User: The target is an AraC family transcriptional regulator from Nonomuraea, possibly just one domain: MTTPAVDGSAAASSPTKTPPGLIGLRAGGTGFALTVARALSHDPGDEAGLAEWAERLHVSVKTLQRDFEREFGMPYSKVRTKLRLSTSRVLLETRPVAEVAHRVGYSSPSAFITAFTKEYGCTPGRYAEREYDSAG

The starting binder is a nanobody, numbered sequentially along its chain: QVQLVESGGGLVQAGGSLRLSCAASGSISGNNIMGWYRQAPGKQRELVAAIFSLGRTKYADSVKGRFTISRDNAKNTVYLQMNSLKPGDTAVYYCNLLQRGVFGDYEYWGQGTQVTVSS

In silico complex, binder last:
Amino acid sequence: MTTPAVDGSAAASSPTKTPPGLIGLRAGGTGFALTVARALSHDPGDEAGLAEWAERLHVSVKTLQRDFEREFGMPYSKVRTKLRLSTSRVLLETRPVAEVAHRVGYSSPSAFITAFTKEYGCTPGRYAEREYDSAG
Amino acid sequence: QVQLVESGGGLVQAGGSLRLSCAASGSISGNNIMGWYRQAPGKQRELVAAIFSLGRTKYADSVKGRFTISRDNAKNTVYLQMNSLKPGDTAVYYCNLLQRGVFGDYEYWGQGTQVTVSS
């Protein structure tokens, strides 16, 4: 029963995207979707689908699905993808692409590269190399 | 929500040294990149140095071997040690913080501090 209208103004001080947090998530809060997102931030390779999470939390799939829409405005699978890709940017600081793909839960480097490129507009290899090229 | 305060700029003779500091305050996540950019008159702002959340560093070719970036995570402060300064290093130096969020990034800039290197 959390009301999203309470938080909008504080987050709006930044240019275009949602507010910061540990990984961009609201600090605190007790909703089911937030609980799942926090767990995934610690273990982005977790392969559990929505039904398994619902089972772990002792709620219906529909309740959990509704909570993702309320909390994030998007379904579980998209939130998981964004969490995995956000984590991958940190790991790419020190690790090769194939290792990062595996650690964040992709079955292959190709799948990871495709998803990363869709999300950030460049490949993970070019991202690690060019992270500051557009600014420098 | 985040404020960056630079210090340490000034006038220095060629061959001299300066140390810039930038303290970040406010809501700062651990997944961030801190760095220094500079802008000389008539030129575009350019990256000087960056330090990533796990300690990796990146430098512009023009400053490699002369400048060193470091950070104190407990103080949310980034430093730029500038040695062997040249007149071409004259610029306004800006502190930058990029917070890499799950749903997007937030970028913050300091007000800038003037570094002037006389020959």

Where is the site?

Reply: It includes the target's Gly21 to Leu25, a hydrophobic patch around Phe72 and Met74, the helical stretch from Lys82 to Thr94, and Tyr127 to Ser134. All structures and outcomes here are computed, not measured.

User: The first mutant combines I33M, F52P and R100Y. Binder Ile33 and Phe52 touch target Tyr132, Phe52 also meets Glu93 and Glu131, and Arg100 contacts Arg89 and salt-bridges Glu93. What happens?

Reply: The modelled interaction gets weaker, with no reliable pose. Losing an aromatic ring or a charge pair could matter, but the swaps can't be separated.

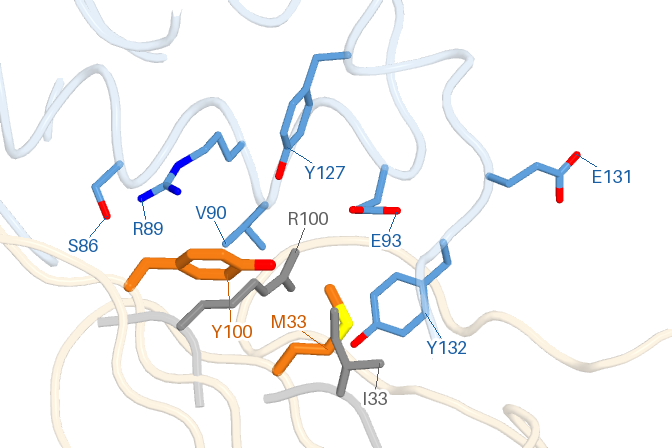
R100Y and I33M near target Arg89, Glu93 and Tyr132, with old side chains gray, new ones orange and target residues blue. Each close-up shows one of several predicted models, with close polar atoms joined by dashes; the text follows the consensus of the predictions, so the two can differ.

User: What about S29P in CDR1, where the serine has no steady contact?

Reply: The predicted effect is neutral, so the parent sequence stays. Pro29 meets target Ile23, but the binder shifts and its Leu47 leaves target Tyr132, perhaps an even trade.

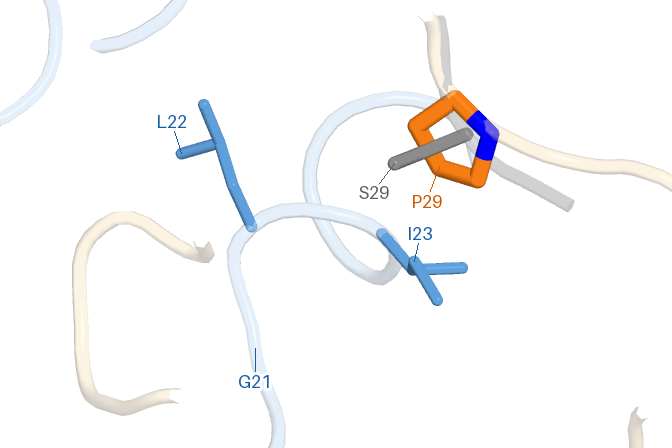
S29P beside target Gly21, Leu22 and Ile23.

User: And E107K? This CDR3 glutamate only grazes target Pro15.

Reply: The modelled interaction gets much stronger, and this becomes the parent sequence. Lys107 lies against target Asp7, and the binder resettles with Leu54 on target Thr94. A positive charge plausibly suits that aspartate, though no salt bridge appears.

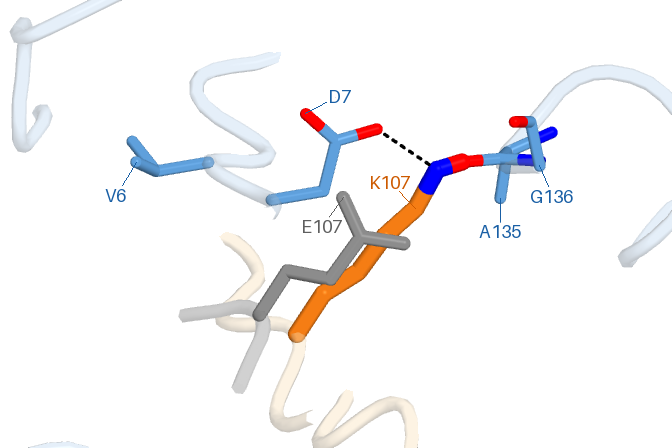
E107K with target Val6 and Asp7.

User: Next come S53R, R100L and G101L. Binder Ser53 hydrogen-bonds to target Glu93, and Gly101's backbone to Arg89. Arg100 salt-bridges target Glu93 and Glu131 but sits close to Arg89.

Reply: The predicted effect is positive, and all three carry forward. Arg53 rests on target Leu22, Leu100 on Arg89 and Leu101 on Ile23, while binder Asn31 gains a backbone hydrogen bond with Leu22. Removing like-charge repulsion and adding hydrophobic contact may both help, though no swap earns the credit alone.

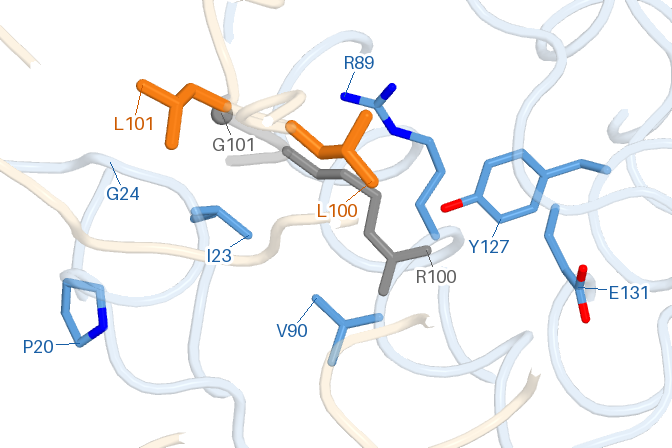
R100L and G101L near target Ile23, Arg89 and Glu131.

User: How do L100A, L101F and D105E fare? The leucines touch target Arg89 and Ile23, and binder Asp105 salt-bridges Arg89.

Reply: This mutant is far less likely to bind, by the model, and has no dependable pose. Resizing three CDR3 side chains may spoil the loop's fit.

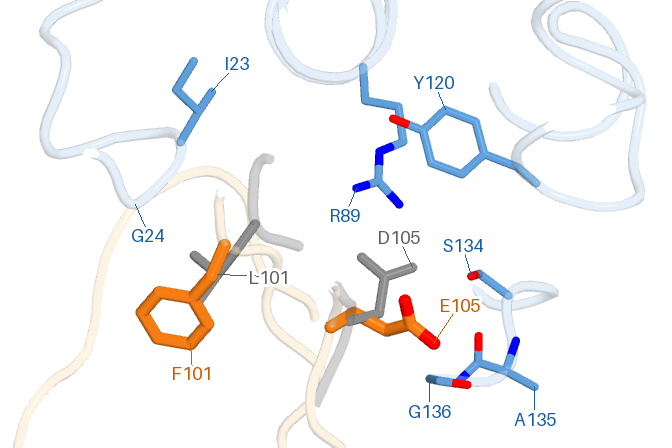
L101F and D105E with target Ile23 and Arg89.

User: What if L100A comes with R53S, changing the residues on target Arg89 and Leu22 respectively?

Reply: The modelled interaction gets much weaker, and the binder's placement is uncertain. Both side chains shrink, so lost packing is a plausible cause.

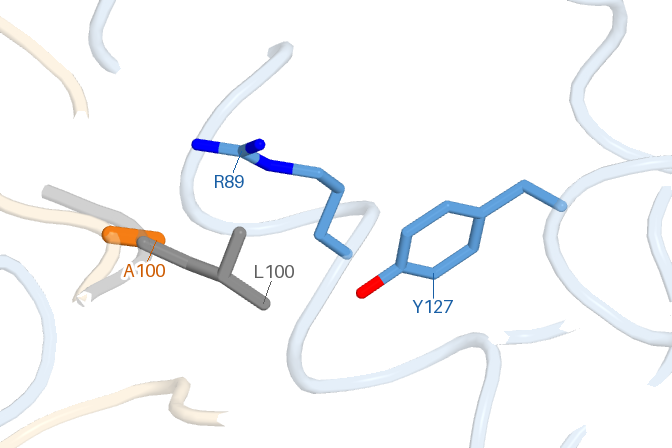
L100A near target Arg89 and Tyr127.

User: And R56I, where the CDR2 arginine hydrogen-bonds to the backbone of target Ala128?

Reply: The predicted effect is strongly negative, with no trustworthy pose. Isoleucine's side chain cannot hydrogen-bond, which probably suits this polar spot poorly.

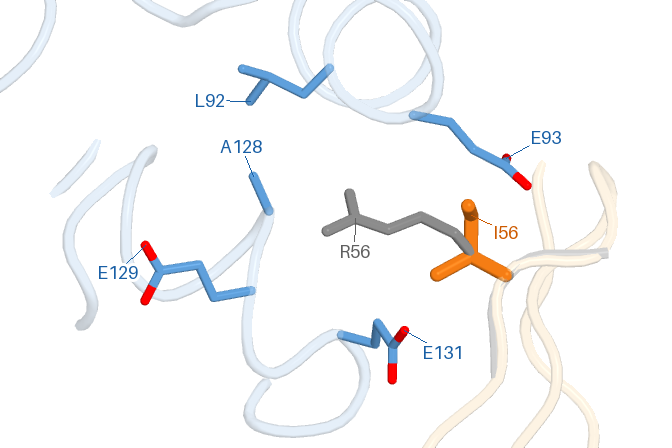
R56I with target Glu93, Ala128 and Glu129.

User: What does L100A do alone, replacing the leucine against target Arg89?

Reply: By the model, binding becomes far less likely. Ala100 hardly reaches target Ser86 or Arg89, and binder Asn31 and Arg53 both leave target Leu22. Leucine seems to brace the pose against the arginine's hydrocarbon stem.

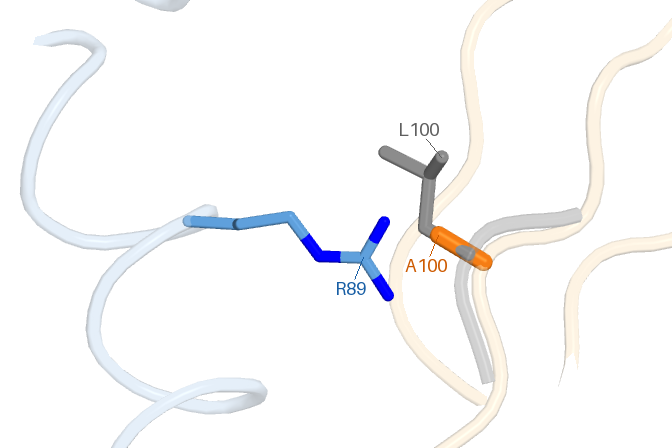
L100A beside target Arg89.

User: Take G30R, L100F and D105T. Binder Gly30 makes a backbone hydrogen bond with target Gly21, while Leu100 and Asp105 engage Arg89.

Reply: The modelled interaction weakens sharply, and no convincing pose emerges. Threonine cannot keep the salt bridge, but either bulkier replacement could also be responsible.

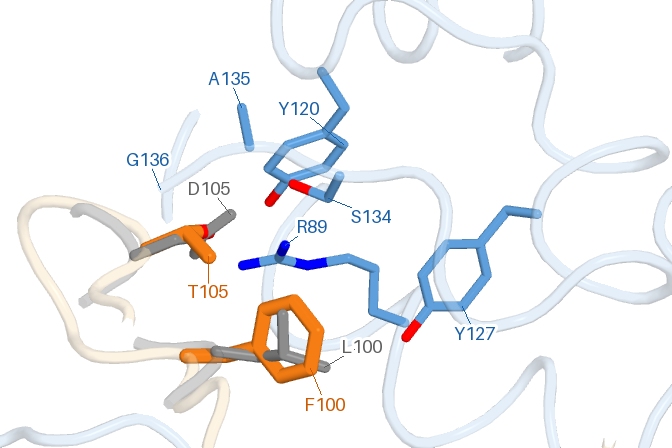
L100F and D105T near target Arg89 and Tyr127.

User: What about R56N with N96K? Binder Arg56 hydrogen-bonds to target Ala128's backbone, and Asn96 to Tyr132.

Reply: The modelled interaction gets stronger, and both join the parent sequence. Asn56 hydrogen-bonds to target Glu93's side chain and backbone and touches Arg130. Lys96 has no lasting contact, while binder Phe52 gains target Tyr132. The compact amide may fit well here, but its contribution isn't isolated.

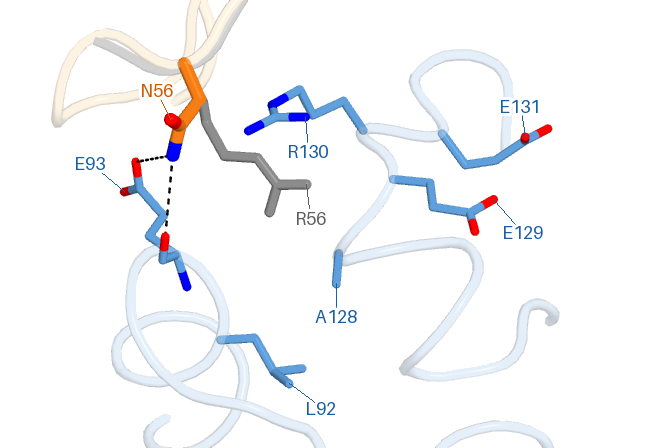
R56N among target Glu93, Ala128 and Arg130.

User: Now K58S and F103L. The binder's lysine lies on target Arg130, and its phenylalanine on Phe72, Met74 and Lys82.

Reply: A large negative effect is predicted, without a credible pose. Leucine may fill the ring's hydrophobic patch less well, but the lysine swap could explain the loss too.

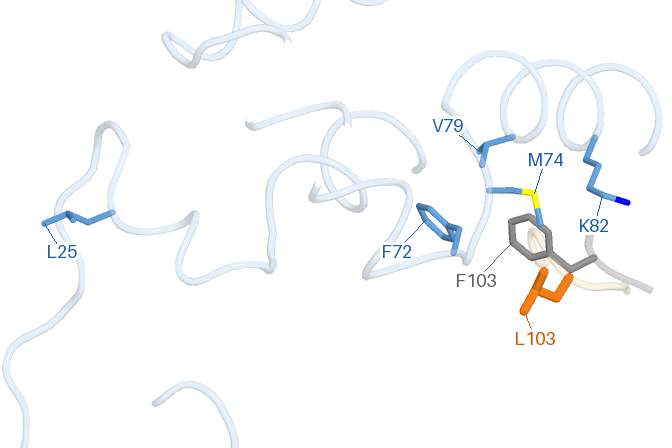
F103L with target Phe72, Met74 and Lys82.

User: And N31W, R53N and K58W? Binder Asn31 contacts target Leu22 and Val90, Arg53 touches Leu22 and now salt-bridges Glu93, and Lys58 meets Arg130.

Reply: The mutant is much less likely to bind, by the model, and its pose is unresolved. Two tryptophans may crowd the interface, and asparagine cannot supply the arginine's charge.

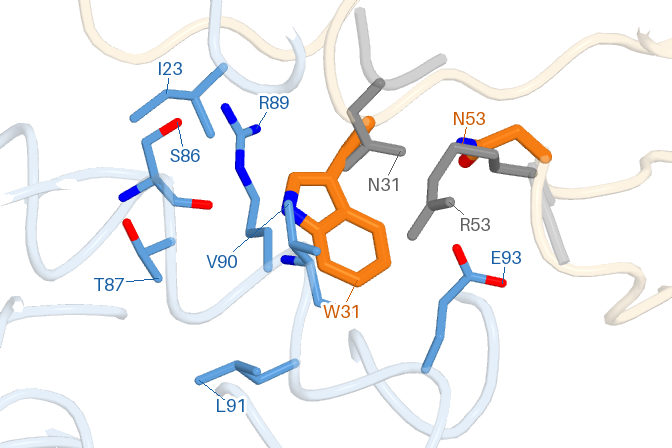
N31W and R53N near target Val90 and Glu93.

User: How about R53S alone, at the arginine spanning target Leu22 and Glu93?

Reply: The predicted effect is strongly negative. Ser53 hydrogen-bonds to Glu93, but the salt bridge and Leu22 contact vanish, along with binder Asn31's bond to Leu22. Arginine's reach and charge apparently tie these two target segments to the binder.

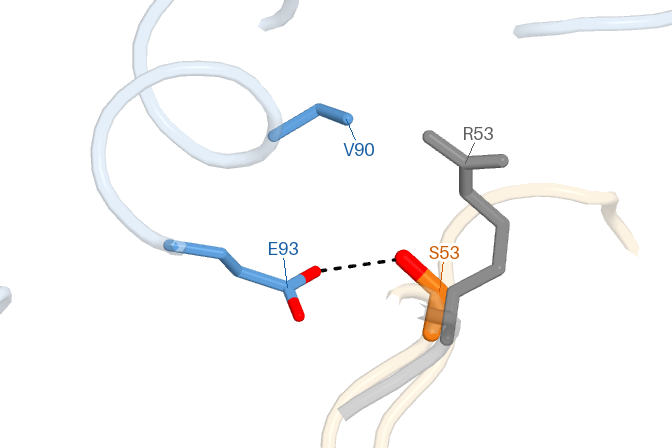
R53S beside target Val90 and Glu93.

User: And K58S alone, shortening the residue on target Arg130?

Reply: The modelled interaction gets far weaker, with no reliable placement. Serine may be too short to pack there, though one contact hardly explains so much. This swap could account for the result with F103L, leaving that swap's own effect unknown.

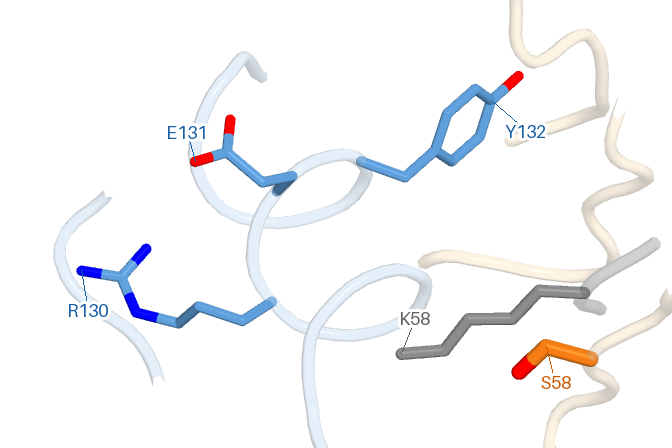
K58S with target Arg130, Glu131 and Tyr132.

User: What does G30W do? This binder glycine now just brushes target Gly21 and Leu22.

Reply: It makes binding much less likely, by the model. Trp30 reaches target Val90, but binder Asn31 and Arg53 lose Leu22, and Val102 loses its backbone bond with target Ile23. The large ring seems to push that segment out of register.

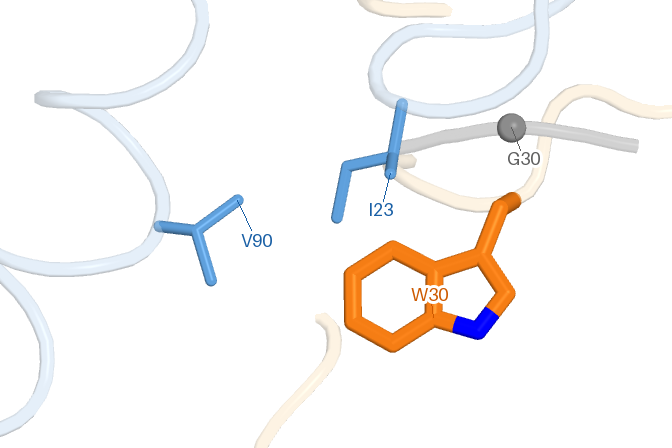
G30W near target Ile23 and Val90.

User: And N31V? The asparagine sits on target Val90, its backbone bonded to Leu22.

Reply: The predicted effect is large and negative, and the pose is in doubt. Valine could in principle keep a backbone bond, so the contacts don't settle why. Asparagine may help shape CDR1.

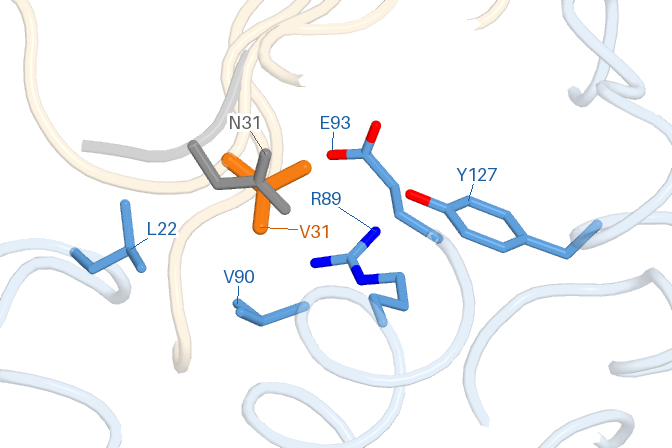
N31V with target Leu22 and Val90.

User: Consider F52G, R53S and N56R. Binder Phe52 touches target Glu93, Tyr127, Arg130 and Tyr132. Arg53 spans Leu22 and Glu93, and Asn56 contacts Glu93 and Arg130.

Reply: The modelled interaction weakens greatly. Arg56 hydrogen-bonds to target Leu92, Glu93, Ala128 and Tyr132, but Gly52 makes little contact and Ser53 keeps only a backbone bond to Glu93. The added bonds apparently cannot offset the lost packing, and R53S alone is already costly in the model.

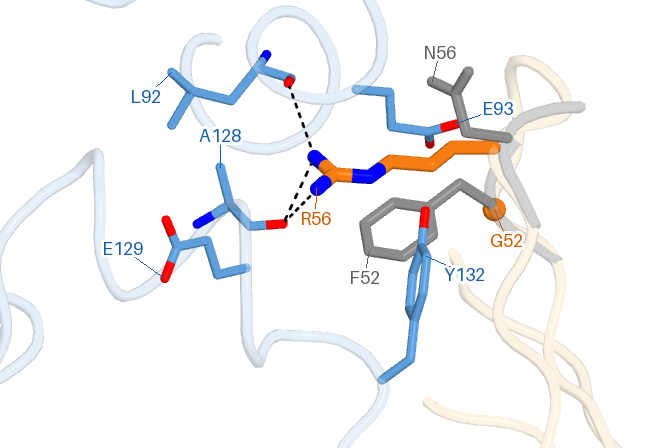
N56R and F52G among target Glu93, Ala128 and Tyr132.

User: Which design comes out best?

Reply: The one carrying S53R, R56N, N96K, R100L, G101L and E107K. It has a confidently modelled interface and is far more likely to bind than the start, by the model: QVQLVESGGGLVQAGGSLRLSCAASGSISGNNIMGWYRQAPGKQRELVAAIFRLGNTKYADSVKGRFTISRDNAKNTVYLQMNSLKPGDTAVYYCKLLQLLVFGDYKYWGQGTQVTVSS

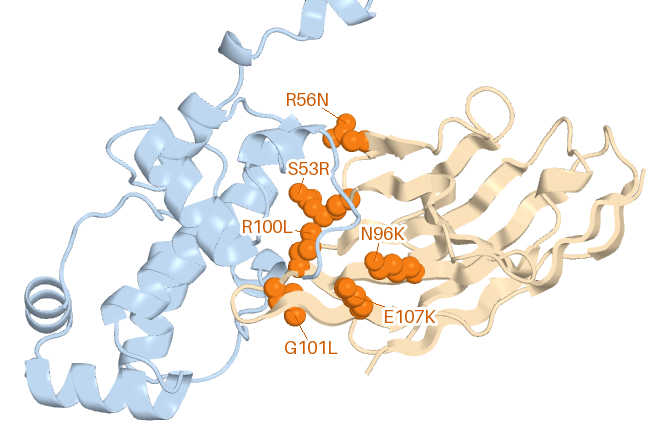
The final complex, target pale blue and binder pale orange, with changed side chains as orange spheres.

User: So what does this target want from a binder?

Reply: The predictions favor leucine at binder position 100 against target Arg89, arginine at 53 spanning Leu22 and Glu93, and lysine at 58 on Arg130. They also favor glycine at 30, asparagine at 31 and a hydrogen-bonding side chain at 56. Lysine at 107 brings a large predicted gain, despite having no steady contact in the final complex.

Other binder contacts aren't tested singly: Phe52 against target Tyr127 and Tyr132, hydrophobic Leu101 and Val102 along Ile23, aromatic Phe103 on Phe72 and Met74, and acidic Asp105 paired with Arg89.

The predictions argue against shrinking binder positions 53, 58 or 100, adding bulk at 30, or placing a branched hydrophobic residue at 31 or 56. Above all, they favor keeping the backbone pairing with target Leu22 and Ile23, since several mutants that disturb it fare much worse despite gaining contacts elsewhere.